The target is the ZU5 domain of the mouse netrin receptor UNC5B.

Target sequence: SSVSGTFGCLGGRLSLPGTGVSLLVPNGAIPQGKFYDLYLHINKAESTLPLSEGSQTVLSPSVTCGPTGLLLCRPVVLTVPHCAEVIAGDWIFQLKTQAHQGHWEEVVTLDEETLNTPCYCQLEAKSCHILLDQLGTYVFMGES

Starting minibinder sequence: GLEEQLEDLFDWMREVVRELLDNKYMDTLEEVMKEFAKEIRKKGEPVTSLTMLMLRRRFFRRIR

Backbone model:
Amino acid sequence: SSVSGTFGCLGGRLSLPGTGVSLLVPNGAIPQGKFYDLYLHINKAESTLPLSEGSQTVLSPSVTCGPTGLLLCRPVVLTVPHCAEVIAGDWIFQLKTQAHQGHWEEVVTLDEETLNTPCYCQLEAKSCHILLDQLGTYVFMGES
Amino acid sequence: GLEEQLEDLFDWMREVVRELLDNKYMDTLEEVMKEFAKEIRKKGEPVTSLTMLMLRRRFFRRIR
């Protein structure tokens, strides 16, 4: 699944129909007078996921919004589905991103956010809304 | 100016909350933004990316 479009300072939304995956570009995220060709796709190959070790589990598809590395003037919102029911107390939820070399790095652990955390996640029953400053590849993980 | 910067930030937050979360959070957002504006005006500091992060954190903690 893949979708793309051209966006300016008024923003807009990319959606992958039937998947629950979307990218919202709010007004002002792209500077006046600039236009970017943005894209959004779900990575299908298992080799594109972080290795699950110990108590870690992949909870969402791996999703790429791009161009990879693009830094916007304001956060955009990536929405992804997840297969975990939210269970208080025993689970730690993490967002991971893929670095330039293909390695996965933790971006945020839910409930441990600081002012230096580059992303913010709002976890809902069936989906996660991820506020991002930088486009790239993301996956939602759980640890017990 | 500061007022233009604050209004611009607040419009961004309104768009995010209305479009992504739910209209039910809008009253809470307006309360948080009113409190936040008083604090920023009192300090007199310019609006930066840190200011944006502080507003997001305050709002999301309020609705948790």
């Amino acid at each position: 699944s893949s979708v793309s479009g051209t966006f300016g300072c008024l923003g807009g939304r990319l959606s992958l129909p039937g998947t629950g995956v979307s990218l919202l570009v709010p007004n002002g995220a792209i500077p006046q007078g600039k236009f970017y060709d943005l894209y959004l796709h779900i990575n299908k190959a298992e080799s594109t996921l972080p290795l699950s070790e110990g108590s870690q589990t992949v909870l969402s598809p791996s999703v790429t919004c791009g161009p990879t590395g693009l830094l916007l003037c304001r956060p955009v919102v990536l929405t992804v589905p997840h297969c975990a029911e939210v269970i208080a107390g025993d689970w730690i939820f993490q967002l991971k991103t893929q670095a330039h070399q293909g390695h996965w790095e933790e971006v945020v652990t839910l409930d441990e956010e600081t002012l230096n955390t580059p992303c913010y996640c709002q976890l809902e029953a069936k989906s996660c809304h991820i506020l991002l400053d930088q486009l790239g590849t993301y996956v939602f993980m759980g640890e017990s | 100016g500061l007022e233009e910067q604050l209004e611009d930030l607040f419009d961004w937050m309104r768009e995010v909350v209305r479009e992504l979360l739910d209209n039910k959070y809008m009253d809470t957002l307006e309360e948080v933004m009113k409190e936040f504006a008083k604090e920023i005006r009192k300090k007199g500091e310019p609006v930066t990316s840190l200011t944006m992060l502080m507003l997001r954190r305050r709002f999301f903690r309020r609705i948790r």

Every structure and outcome here comes from computational prediction, and nothing has been measured at the bench.

Step 1 makes p.Phe60Tyr in helix 3 of the binder, and the variant scores below the starting sequence. The substitution adds a hydroxyl to the aromatic ring. Neither version is placed reliably on the target, so contacts cannot explain the difference. The start remains the parent sequence, on which the next substitution is made.

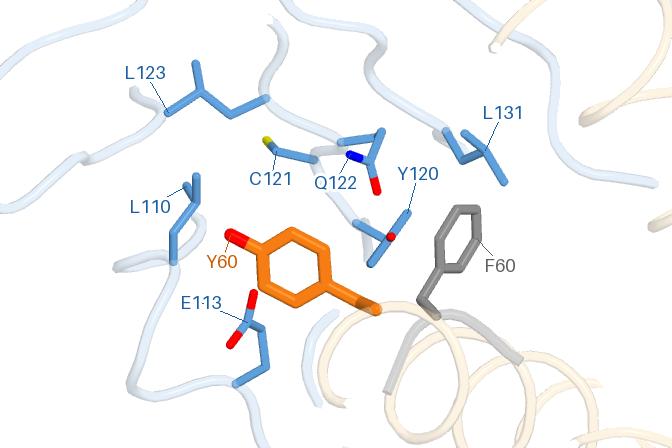
Binder p.Phe60Tyr, with the old side chain gray, the new one orange, and target residues including Tyr120 and Gln122 blue. In every panel, a dashed line is a polar contact in that particular model; the text follows the consensus of the predictions, so the two can differ.

Step 2, p.Arg57Lys in helix 3, is predicted to be advantageous. With arginine the binding mode is uncertain, whereas Lys57 rests against target Leu115 and hydrogen bonds to its backbone and to target Asn116. The positive charge is unchanged, so the smaller amine may simply suit this loop better than a broad guanidinium group. Lys57 enters the parent sequence.

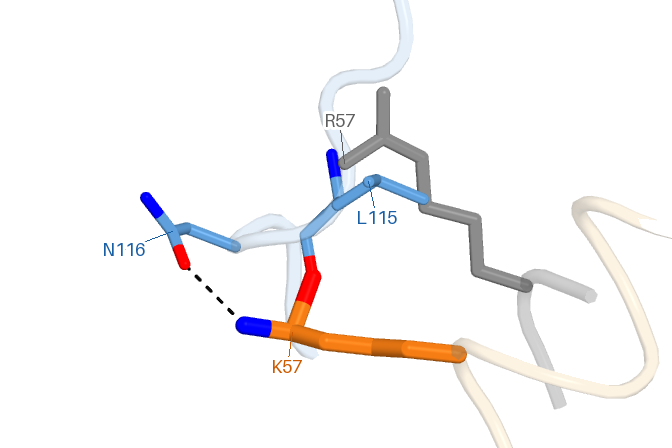
Binder p.Arg57Lys with target Leu115 and Asn116.

In step 3, p.Leu20Tyr in helix 1 ranks far lower than the parent sequence. Leu20 lies against Val77 and His129 on the target's strands, and with tyrosine the binder has no dependable placement. The long, rigid ring is probably too large for this site. Leucine stays.

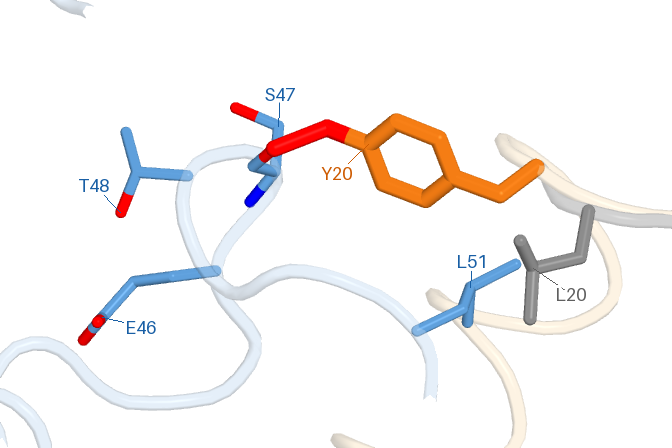
Binder p.Leu20Tyr with target Glu46, Ser47, Thr48 and Leu51, the old binder overlaid on the new pose.

Step 4 tries p.Val16Phe, one turn earlier in helix 1, which is expected to hurt badly. Val16 nestles among target Pro26, Val77 and Leu131, but the phenylalanine variant cannot be docked with confidence. Both side chains are hydrophobic, which points to size or shape as the problem. Valine is kept.

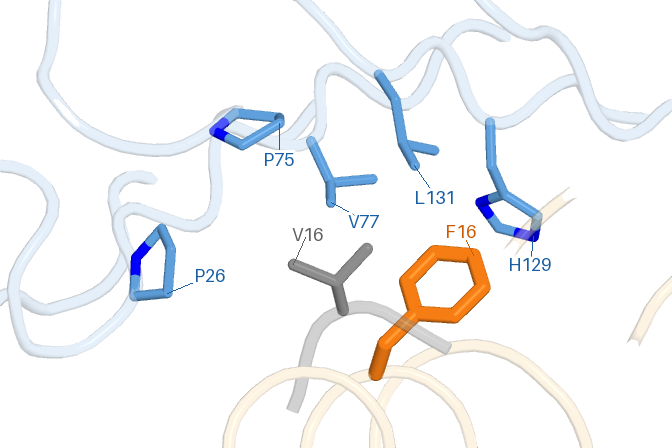
Binder p.Val16Phe with target residues including Pro26, Val77 and Leu131.

With p.Phe60Ser in helix 3, step 5 scores far below the parent sequence. Phe60 now leans on target Tyr120, and serine leaves the complex poorly defined. A small polar group presumably cannot replace the contact between two aromatic rings, and the substitution is dropped.

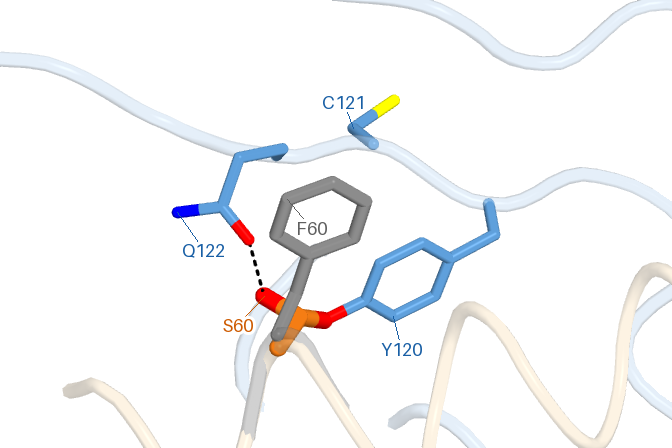
Binder p.Phe60Ser with target Tyr120, Cys121 and Gln122, the old binder overlaid on the new pose.

Step 6, p.Glu15Tyr in helix 1, is predicted to be severely damaging. Glu15 lies along target Pro26 and hydrogen bonds to the backbone of target Asn27. No trustworthy arrangement emerges for tyrosine, which may be unable to meet that loop as a flexible carboxylate does. Glu15 remains.

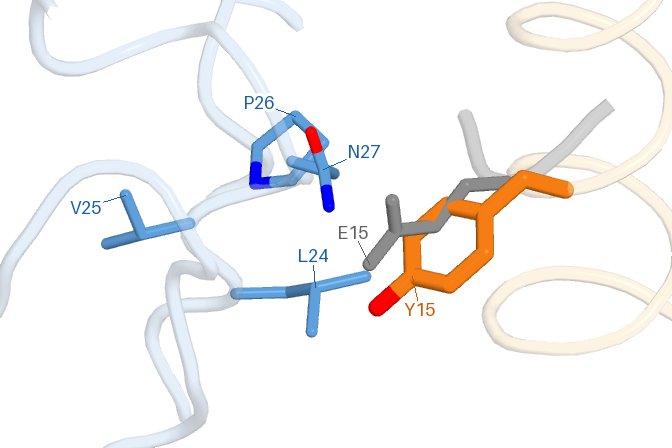
Binder p.Glu15Tyr with target Leu24, Val25, Pro26 and Asn27.

Step 7 introduces p.Glu19Asp in helix 1 and ranks much lower. Glu19 forms a salt bridge with target Arg13 while touching target Leu24 and Val77. Aspartate keeps the charge but is one methylene shorter, and the binder's position becomes uncertain. Reach therefore seems to matter, and glutamate is retained.

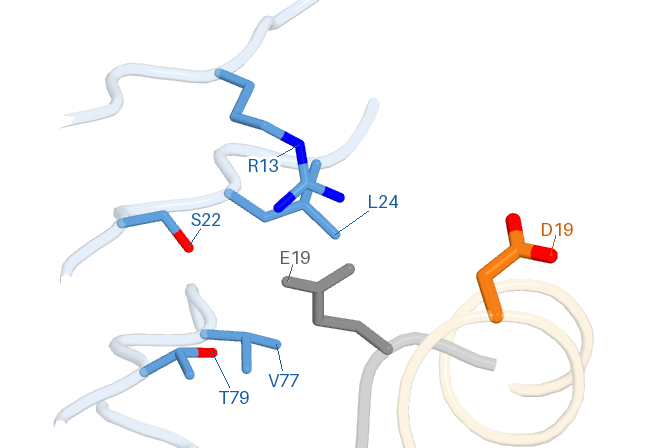
Binder p.Glu19Asp with target residues including Arg13, Leu24 and Val77.

At the same position, p.Glu19Trp in step 8 scores below the parent sequence. Tryptophan still covers target Arg13, Leu24 and Val77, but cannot form the salt bridge. Elsewhere, helix 3 picks up contacts with target Pro118 and Cys119, while binder Asp8 loses its ion pair with target Arg74 and binder Leu20 and Leu21 lose some packing. The new contacts apparently do not repay these losses, so Glu19 stays.

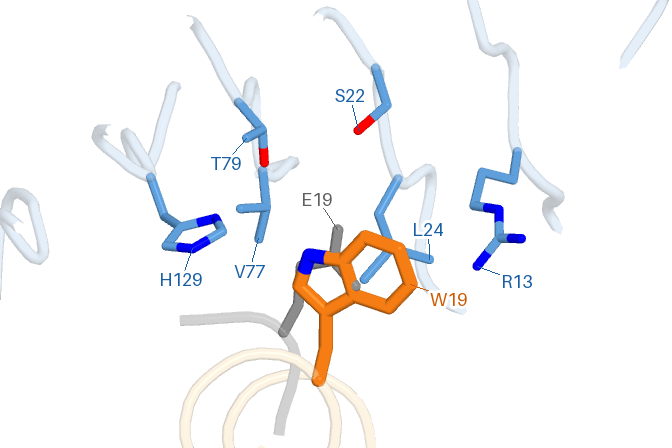
Binder p.Glu19Trp with target residues including Arg13, Leu24 and Val77.

Step 9 makes p.Asp8Glu, early in helix 1, and is expected to hurt considerably. Asp8 pairs with Arg74 in a target loop, whereas the glutamate variant has no settled binding mode. The contacts do not explain so large an effect from a substitution that preserves charge. The parent sequence is unchanged.

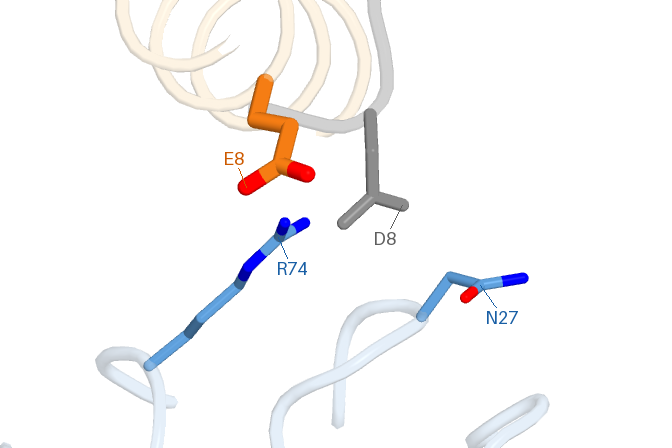
Binder p.Asp8Glu with target Asn27 and Arg74.

In step 10, p.Leu20Ile in helix 1 scores far above the parent sequence. Leucine touches target Val77 and His129, while isoleucine touches Gln122 and His129. On helix 3, binder Arg56 gains hydrogen bonds to the backbone of target Leu115 and Thr117 and settles against target Tyr120, although binder Val16 and Leu21 give up some packing. Branching closer to the backbone may let both helices seat more favorably. Ile20 is carried forward.

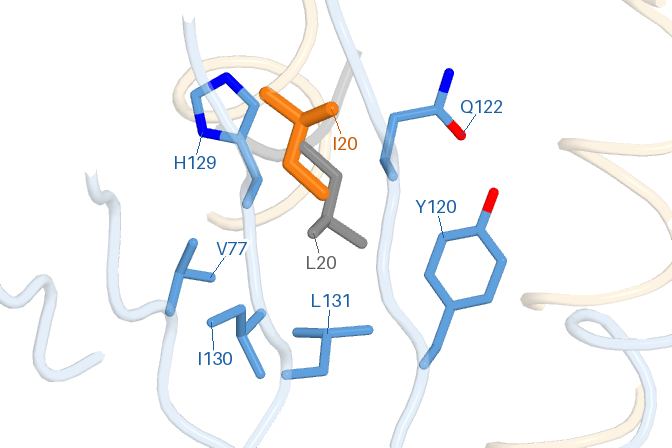
Binder p.Leu20Ile with target residues including Val77, Gln122 and His129.

Step 11, p.Asp8Tyr, is predicted to be strongly damaging. In this parent sequence, Asp8 holds target Arg74 through a salt bridge and a backbone hydrogen bond. With tyrosine the complex is no longer modelled reliably, plausibly because a bulky neutral ring cannot complement the arginine's charge. Asp8 is kept.

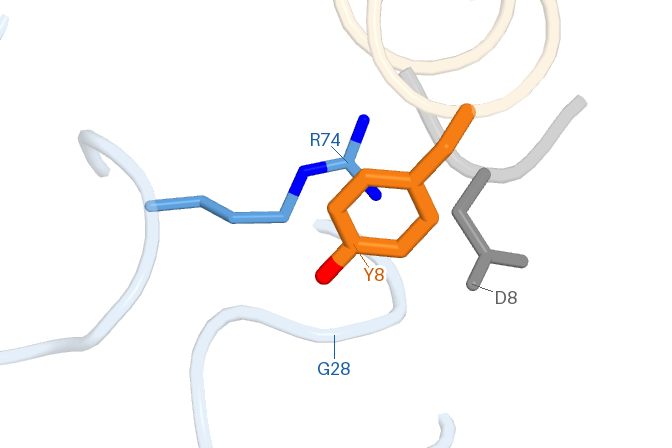
Binder p.Asp8Tyr with target Gly28 and Arg74.

Step 12 repeats p.Glu19Asp, now alongside Ile20, and ranks lower. Aspartate keeps the salt bridge to target Arg13 and the contact with Leu24, but no longer reaches Val77. The binder shifts, gaining some packing elsewhere while losing contacts that include binder Ile20 with target Gln122. The shorter acid may preserve its ion pair at the expense of the overall fit. Glu19 again stays.

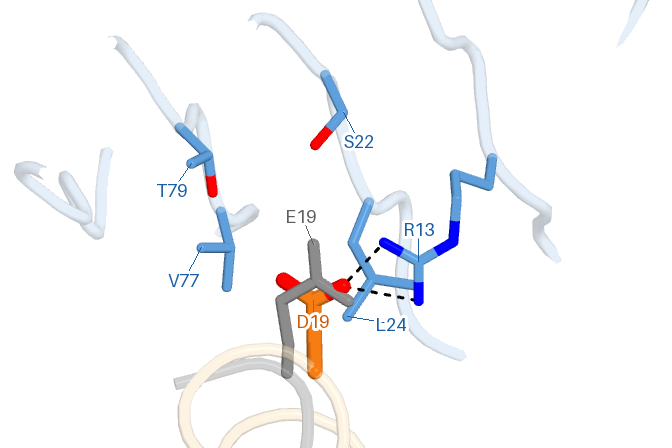
Binder p.Glu19Asp with target Arg13, Ser22, Leu24, Val77 and Thr79.

In step 13, p.Arg64His at the binder's C-terminus is predicted to be tolerated, ranking about level with the parent sequence. Either side chain lies against target Leu115. Other contacts are traded: for example, binder Arg61 takes over from Lys57 in hydrogen bonding to target Asn116. The exchanges seem to cancel, and Arg64 is retained.

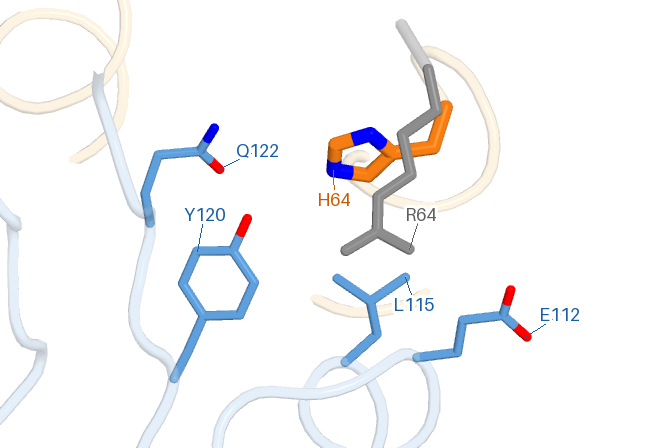
Binder p.Arg64His with target Glu112, Leu115, Tyr120 and Gln122.

Step 14 places p.Met52Tyr in helix 3 and is expected to help. Methionine only rests against target Arg74, while tyrosine keeps that contact and adds a hydrogen bond. A ring with a polar tip probably suits arginine well enough to outweigh the lost contact between binder Phe60 and target Leu115. Tyr52 joins the parent sequence.

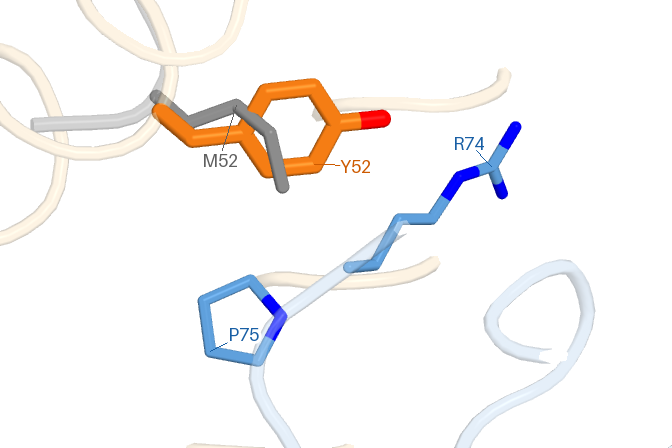
Binder p.Met52Tyr with target Arg74 and Pro75.

One residue along, p.Leu53Arg in step 15 ranks higher. Like leucine, arginine lies against target Leu115, but it also hydrogen bonds to that residue's backbone and forms a salt bridge with target Asp133. Binder Leu50 and Met54 close in on the same leucine, and binder Trp12 reaches target Leu131. Arginine's aliphatic stem appears to stand in for leucine while its charged tip adds polar anchoring. Arg53 is adopted.

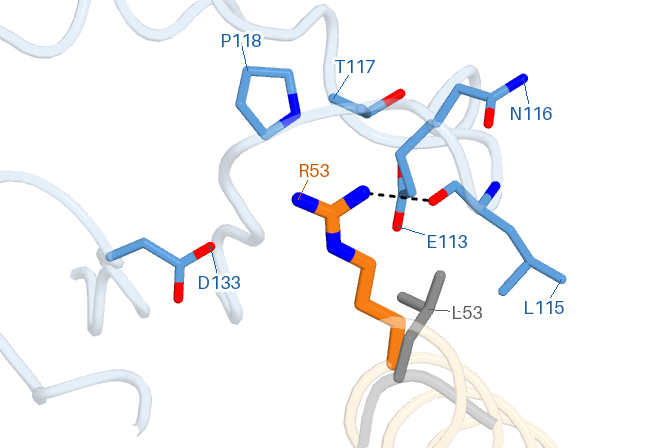
Binder p.Leu53Arg with target residues including Leu115 and Asp133.

Step 16, p.Arg53Tyr, scores below the new parent sequence. Tyrosine contacts target Thr114 and Leu115 and hydrogen bonds to their backbones, but the salt bridge to Asp133 is gone. Binder Arg56 and Lys57 gain ion pairs with target Glu113, while binder Arg64 parts from target Asp111 and binder Met54 from target Leu115. Since neither leucine nor tyrosine matches arginine here, the pairing with Asp133 probably matters. Arg53 stays.

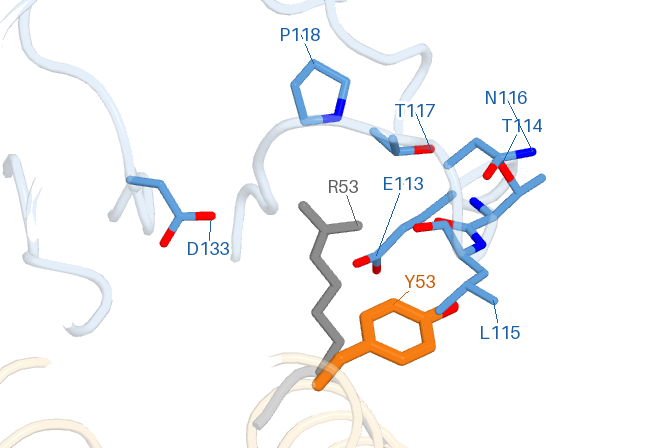
Binder p.Arg53Tyr with target residues including Thr114, Leu115 and Asp133.

Step 17 returns to p.Asp8Glu, which this time is predicted to be tolerated, with no clear change in rank. Glutamate preserves the salt bridge with target Arg74, though not aspartate's packing against it. The contrast with step 9 suggests that an interface better supported elsewhere can absorb the extra length. The parent sequence keeps Asp8.

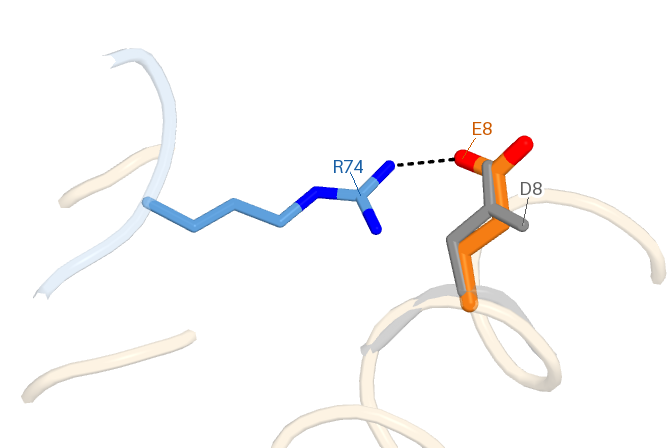
Binder p.Asp8Glu with target Arg74.

The best design overall is that of step 15, carrying p.Leu20Ile + p.Met52Tyr + p.Leu53Arg + p.Arg57Lys. It ranks far higher than the start, and its interface is predicted with confidence.

Final sequence: GLEEQLEDLFDWMREVVREILDNKYMDTLEEVMKEFAKEIRKKGEPVTSLTYRMLRKRFFRRIR

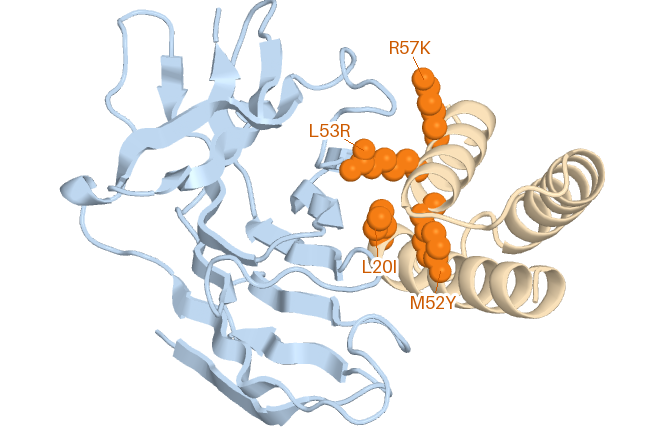
The whole final complex, with the target pale blue, the binder pale orange, and the side chains that differ from the start as orange spheres.

Against this target, the predictions favor a helix 1 that lays compact hydrophobic side chains on the strands: Val16 against target Val77 and Leu131, and Ile20 against target Gln122 and His129. Binder Trp12, never varied, spans target Pro26, Arg74, Pro75 and Leu131. Acids border this patch, with Asp8 pairing with target Arg74, Glu15 meeting the backbone of target Asn27, and Glu19 long enough to reach both Arg13 and Val77 of the target.

On helix 3, they favor aromatic rings at Tyr52, facing target Arg74, and Phe60, facing target Tyr120 and Gln122. Long basic side chains suit the loop around target Leu115, with lysine preferred at binder position 57 and arginine at 53, where it also pairs with target Asp133. Binder Arg64 ends up paired with target Asp111 and Glu113, although histidine is tolerated there in an earlier parent sequence.

For predicted binding, the things to avoid are the aromatic replacements tried at binder positions 8, 15, 16, 19 and 20, a shortened acid at 19, serine at 60, and loss of the positive charge at 53. Tyrosine at 60 also ranks lower, though it is tried only where the binder's placement is uncertain. Even conservative substitutions need checking in context, as glutamate at position 8 is predicted to be strongly damaging in one parent sequence and tolerated in another.